# A nanobody against a bacterial GYF domain-containing protein

The site on this bacterial GYF domain-containing protein posed a mixed chemical problem. Aromatic and aliphatic side chains lay among charged residues and exposed backbone, so a binder had to cover a greasy surface while satisfying the polar groups around it.

Target sequence: MRFWVFDKRTKKILGPYSVERFKAMPGLLTLDTKVAPEGASRVHDWRKVKDVPVLKGLLDAVGTPENPEVVEPDEPTPPPKR

Starting nanobody: QVQLQESGGGLVQPGGSLRLSCAASGSSFSDNALGWYRQAPGKQRELVAAITAFGIPNYADSVKGRFTISRDNAKNTVYLQMNSLKPEDTAVYYCTALSARDLEMYWGQGTQVTVSS

Predicted starting complex, target first:
């Protein structure tokens, strides 16, 4: 399952990223970050991370940044799974 | 509102190449994610490739290594270079933009790609 991300700091769309990809980018998400499933096409399909159990669980495990300044300034080429 | 217009579709032999282009107008292009979806007869629409506002691509497994998405923010244009085409790539290809302004996905009208012997 992959998710689109609205990055409120830059006002840009990122993704779609898998949960594993989010684990590799600590600080990208906060509880208030808006995300949508890859198949979503409408504004009402967007949810905050706190309302998406698999993503909220990820943040609970690593702590939640209060002010998400993290942007993907130099995203590595996504490795294919081997 | 975003308006999208595809070009570059057509008929090609297996192993051939096509380059799709999509011109966008409307909301701020550089903030949006852009993509290409395809739909073959009798199949569900699938994401082929997407490119983030920072230019980071993602691909469906079925096209990795053969297709390349790119964007030119100065021309408000997204491209899909399709190499080593197979009959299985036959579909209508849709350009998309996921707008950072309103969080809605906008779609072009589609362009037919046919890969046939």
């Amino acid at each position: 399952m992959r998710f689109w991300v609205f990055d409120k700091r830059t006002k840009k769309i990122l993704g779609p990223y898998s949960v594993e990809r989010f684990k590799a980018m600590p600080g990208l998400l906060t509880l208030d970050t808006k995300v949508a499933p890859e198949g979503a096409s409408r504004v009402h399909d967007w949810r905050k991370v706190k309302d998406v159990p698999v993503l909220k669980g990820l943040l609970d495990a690593v702590g939640t940044p209060e002010n998400p300044e993290v942007v993907e300034p130099d995203e590595p080429t996504p490795p294919p799974k081997r | 509102q975003v308006q999208l217009q595809e070009s570059g579709g057509g008929l090609v032999q297996p192993g051939g190449s096509l380059r799709l282009s999509c011109a966008a107008s409307g909301s701020s292009f550089s903030d949006n994610a852009l993509g290409w979806y395809r739909q073959a007869p009798g199949k569900q629409r699938e994401l082929v490739a997407a490119i983030t506002a920072f230019g980071i691509p993602n691909y469906a497994d079925s096209v990795k290594g053969r297709f390349t998405i790119s964007r030119d923010n100065a021309k408000n244009t997204v491209y899909l270079q399709m190499n080593s085409l197979k009959p299985e790539d036959t579909a209508v290809y849709y350009c998309t933009a996921l707008s950072a302004r309103d969080l809605e996905m906008y779609w072009g009208q589609g362009t037919q790609v046919t890969v046939s012997s």

All structures and binding effects described here were computed, and none was measured. Each design was made from the baseline, meaning the best design up to that point.

## CDR3 and the neighbouring loops

The first design combined D102→L with L103→I in the binder's CDR3, and predicted affinity fell sharply. L103 had rested against target F6, V43 and W46, while D102 only grazed V43. The variant could not be placed reliably on the target, leaving the cause unresolved.

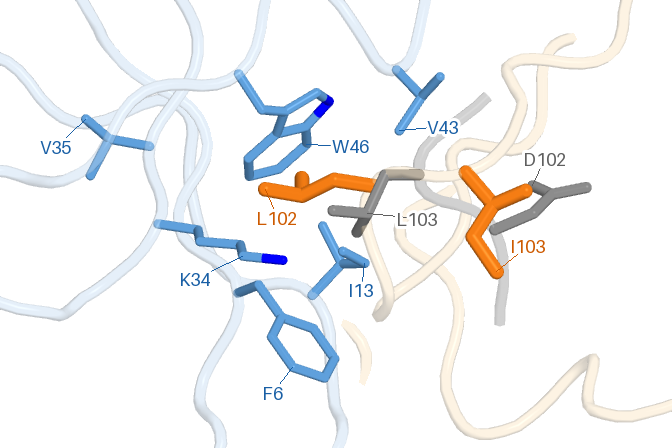
L103→I and D102→L laid onto the baseline pose near target F6, V43 and W46, with old side chains gray, new ones orange and target residues blue. Throughout, dashed lines are the polar contacts of just the one model drawn; some don't hold up in repeat predictions, and the text doesn't count them.

M105→K reduced predicted binding. Methionine had touched target W4 and S41. Lysine kept the backbone pairing with S41 and added hydrogen bonds to the target backbone at E38 and A40, but left W4. The polar gains apparently did not repay the lost contact with the ring.

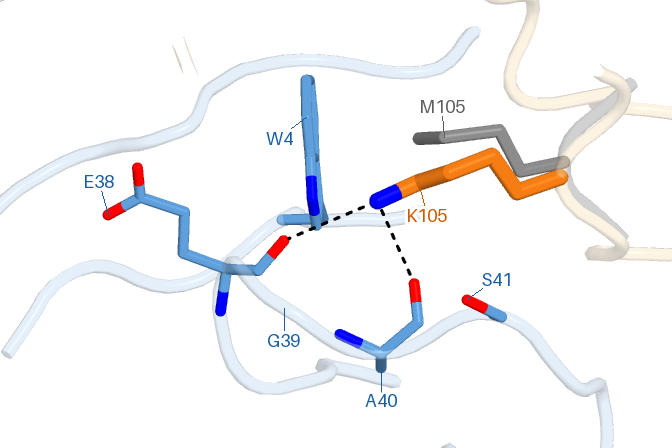
M105→K beside target W4, E38, A40 and S41.

Pairing L103→Y with E104→D lowered predicted affinity. Tyrosine retained leucine's partners, whereas the shorter aspartate kept a hydrogen bond to the backbone of target V43 but lost the salt bridge to R42. Binder D31 and A53 also lost their backbone bonds to target I13. Neither mutation could be blamed separately.

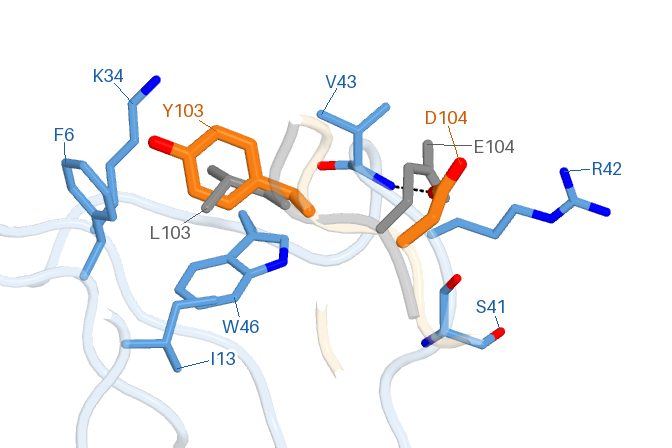
L103→Y and E104→D with target F6, R42, V43 and W46.

Y59→L, in CDR2, left predicted binding essentially unchanged. Both residues only brushed target R2, suggesting that this side chain mattered little in that pose. Tyrosine was retained.

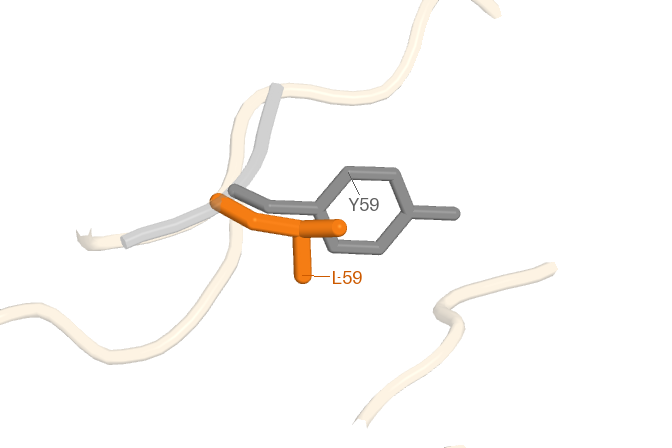
Y59→L, with no target residue near enough to be drawn.

Together, D31→A and L103→P were predicted to destabilize the complex greatly, and no dependable pose emerged. Alanine could not reproduce the salt bridge from D31 to target K12. Proline, which restricts the backbone and lacks an amide hydrogen, may have disturbed the backbone bond from position 103 to target W46. Either change could have contributed.

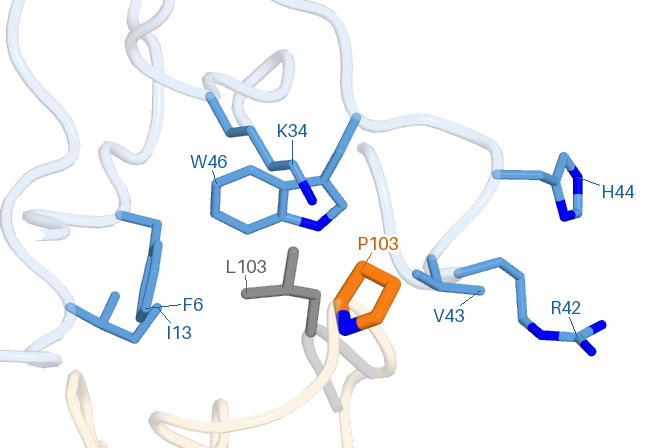
L103→P superimposed on the baseline pose among target F6, V43 and W46.

## Around target S41 to W46

With E104→Q, predicted affinity was lower. Glutamate had formed a salt bridge with target R42 and a hydrogen bond to the V43 backbone, while glutamine merely skimmed S41 and V43. Because the two side chains are nearly the same size, this pointed to a role for the charge. The earlier aspartate hinted that reach mattered too.

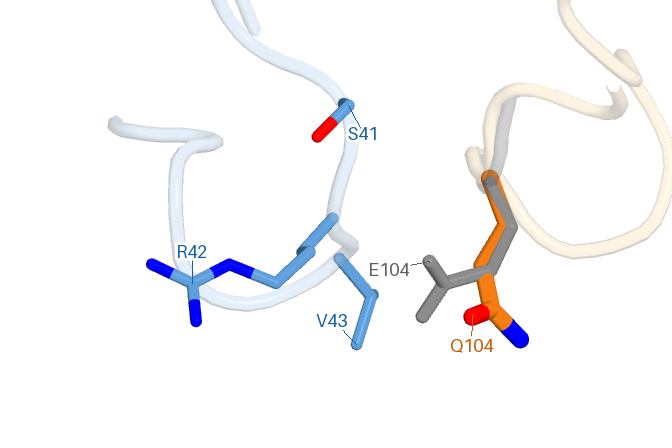
E104→Q next to target S41, R42 and V43.

M105→H was disfavored by the calculation. Histidine still met target W4 and S41 and bonded to the A40 backbone, but the backbone pairing with S41 disappeared, as did those of binder D31 and A53 with target I13. Touching W4 was evidently not enough, and a rigid ring may have fitted less easily than flexible methionine.

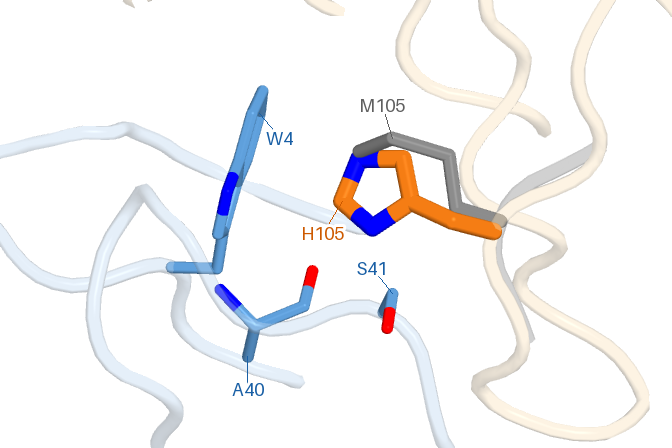
M105→H with target W4, A40 and S41.

The next design carried D102→T and L103→F, and predicted binding improved. Threonine, like aspartate, hardly reached target V43. Phenylalanine kept the contacts with target F6, V43 and W46 and extended to I13 and K34. Elsewhere, binder N58 gained a hydrogen bond to the backbone of target G15, while D31 and T52 lost some contact. Broader coverage by the ring was a plausible explanation, although neither mutation was tested alone. Both entered the baseline.

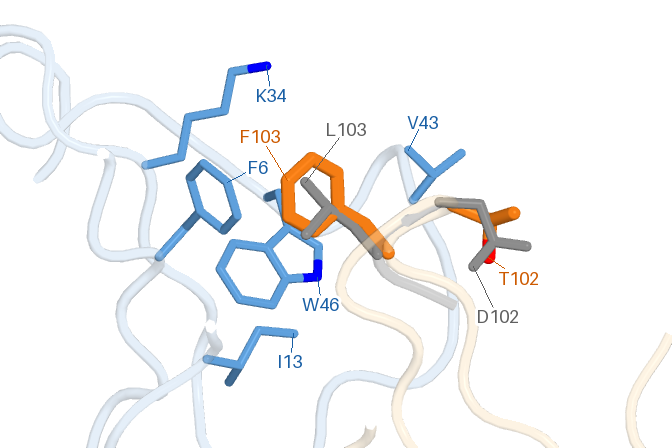
L103→F and D102→T amid target F6, I13, K34, V43 and W46.

## The target strands around F6 and I13

T52→Y with L98→D greatly reduced predicted binding. Binder T52 had lain against target L14, and L98 against W4, I13 and W46. No trustworthy arrangement was found for the variant. Burying a charge among those nonpolar side chains was probably costly, though the bulky tyrosine might also have interfered.

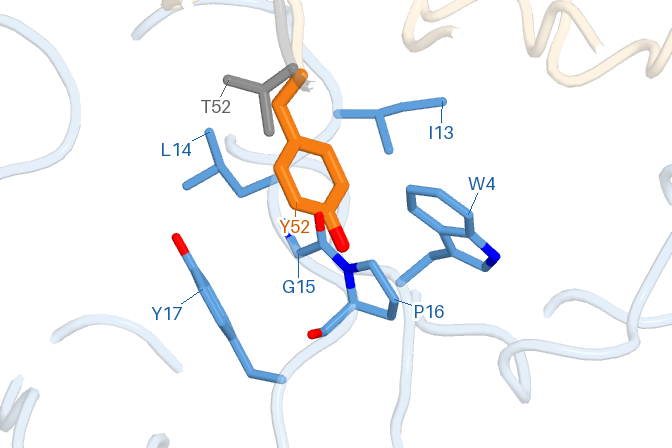
T52→Y overlaid on the baseline pose near target L14, G15 and P16.

After A100→P, predicted affinity rose. Alanine had contacted only target I13, whereas proline reached F6 as well. Its ring supplied more nonpolar surface and may have held CDR3 in a suitable shape. P100 was carried forward.

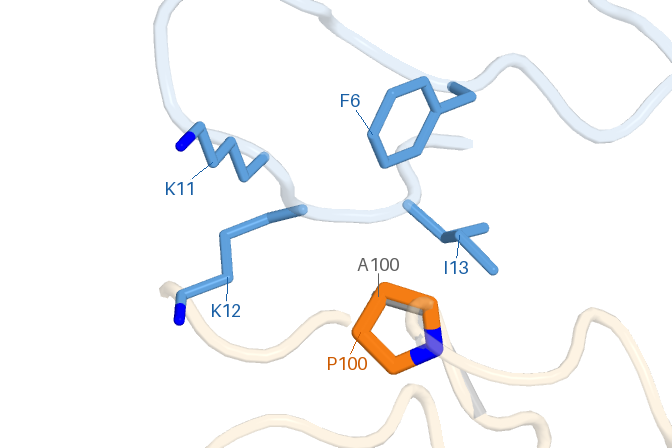
A100→P beside target F6, K12 and I13.

The combination of Y59→R and P100→V was strongly disfavored by the calculation. In the baseline, the backbone of Y59 had bonded to target R2, and P100 had touched F6 and I13. Losing proline's constraint or bringing a positive charge near R2 could have hurt, but without a reliable pose the contacts could not settle this.

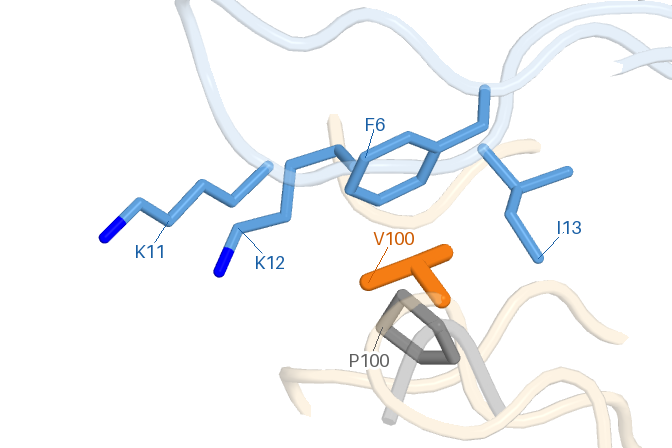
P100→V placed on the baseline pose near target F6 and I13.

## The surface spanning target W4, I13 and W46

L98→V made predicted affinity much lower. Leucine had spanned target W4, I13 and W46, but valine reached only I13. Binder F103 also lost its hold on target V43, and E104 its packing against R42. Shortening this one side chain seemed to loosen the rest of the loop.

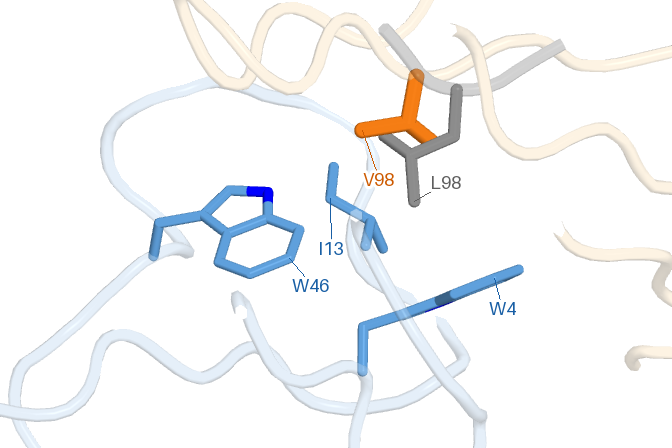
L98→V facing target W4, I13 and W46.

When L98→V was combined with F103→M, predicted affinity fell steeply. Valine touched target W4 and I13 but missed W46, and methionine lacked phenylalanine's contact with K34 and its backbone pairing with V43. Since L98→V alone had caused a large loss, the effect of methionine remained unclear.

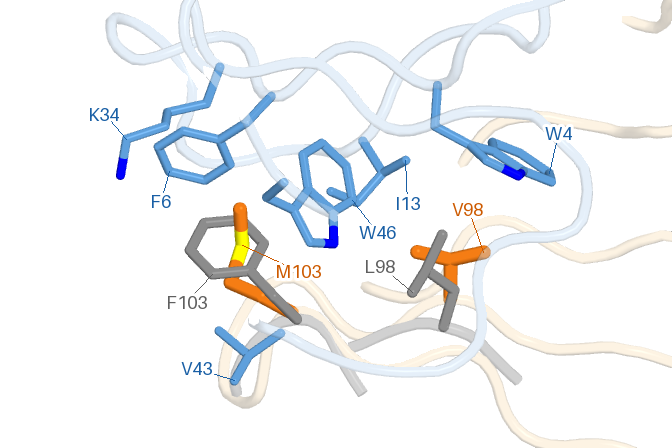
F103→M and L98→V with target W4, F6, I13, V43 and W46.

P100→S was predicted to destabilize the complex. Serine kept target I13 but lost F6, and binder F103 no longer paired with the backbone of target V43. Like the original alanine, serine offered less nonpolar surface and more backbone freedom than proline, and either could explain the result.

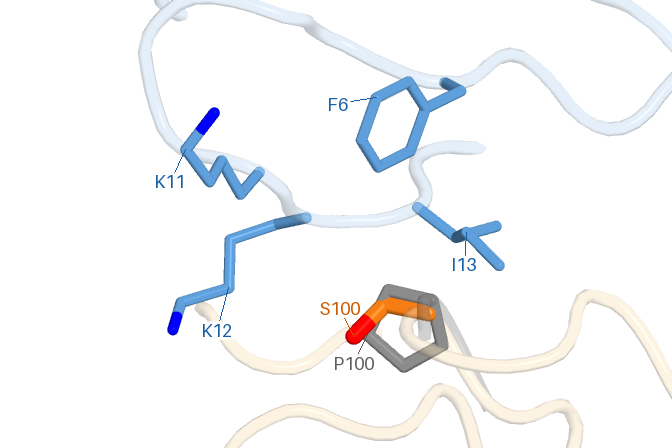
P100→S near target F6, K12 and I13.

With L98→I, predicted binding was reduced. Isoleucine held target W4 and I13 but not W46, and binder A33 lost contact with W4. As isoleucine and leucine are isomers, shape appeared to matter: neither valine nor isoleucine, both branched next to the backbone, reached W46.

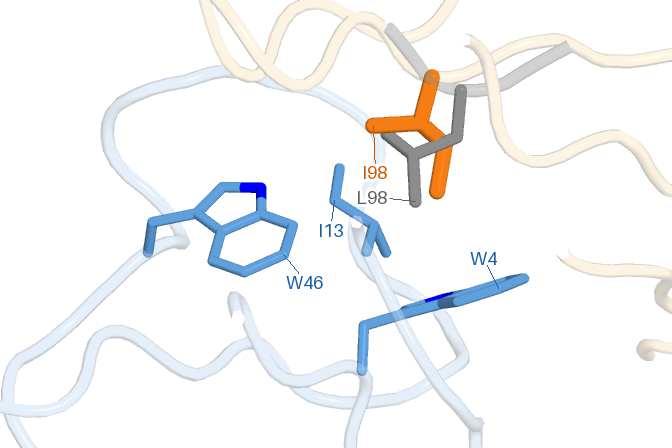
L98→I among target W4, I13 and W46.

A33→V, in CDR1, raised predicted affinity. Valine met the same target residues as alanine, W4 and I13, and presumably filled the space beside them more fully. Binder L47 gained contact with W4 as M105 lost it, and both D31 and P100 settled against target K12. The mutation was kept.

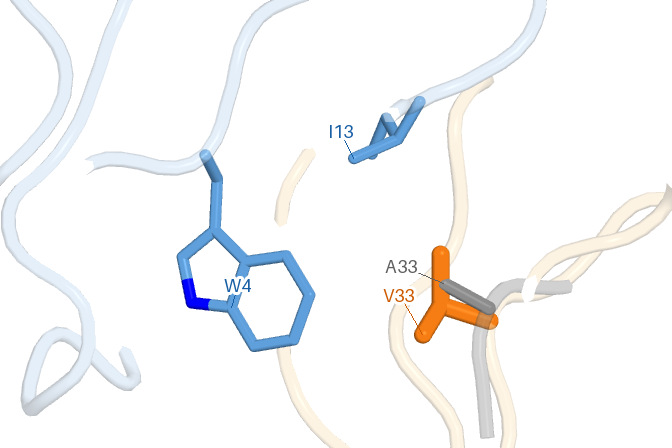
A33→V against target W4 and I13.

## The whole interface

The best design overall carried A33→V, A100→P, D102→T and L103→F. Its predicted binding was greatly improved over the start, and its interface was modelled with confidence.

Final nanobody: QVQLQESGGGLVQPGGSLRLSCAASGSSFSDNVLGWYRQAPGKQRELVAAITAFGIPNYADSVKGRFTISRDNAKNTVYLQMNSLKPEDTAVYYCTALSPRTFEMYWGQGTQVTVSS

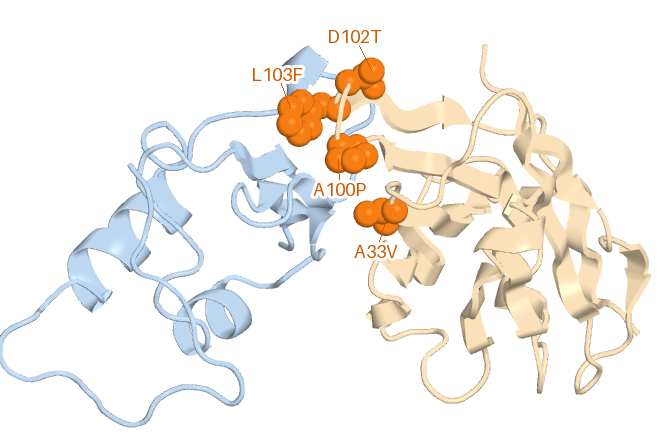
The final complex, with the target pale blue, the binder pale orange and side chains that differ from the start shown as orange spheres.

The predictions favored closely fitted nonpolar side chains over target W4, F6, I13 and W46. On the binder, that meant valine at 33, leucine at 98, proline at 100 and phenylalanine at 103, the last introduced together with threonine at 102. At the edge, they favored glutamate at 104 beside target R42 and V43, and methionine at 105 with its backbone paired to S41. The salt bridge from binder D31 to target K12 persisted, though its contribution was never isolated.

The calculation disfavored shorter or β-branched residues at 98, serine at 100, neutral glutamine at 104, and lysine or histidine at 105. Aspartate at 98 and proline or isoleucine at 103 also warranted caution, although each was seen only alongside another mutation.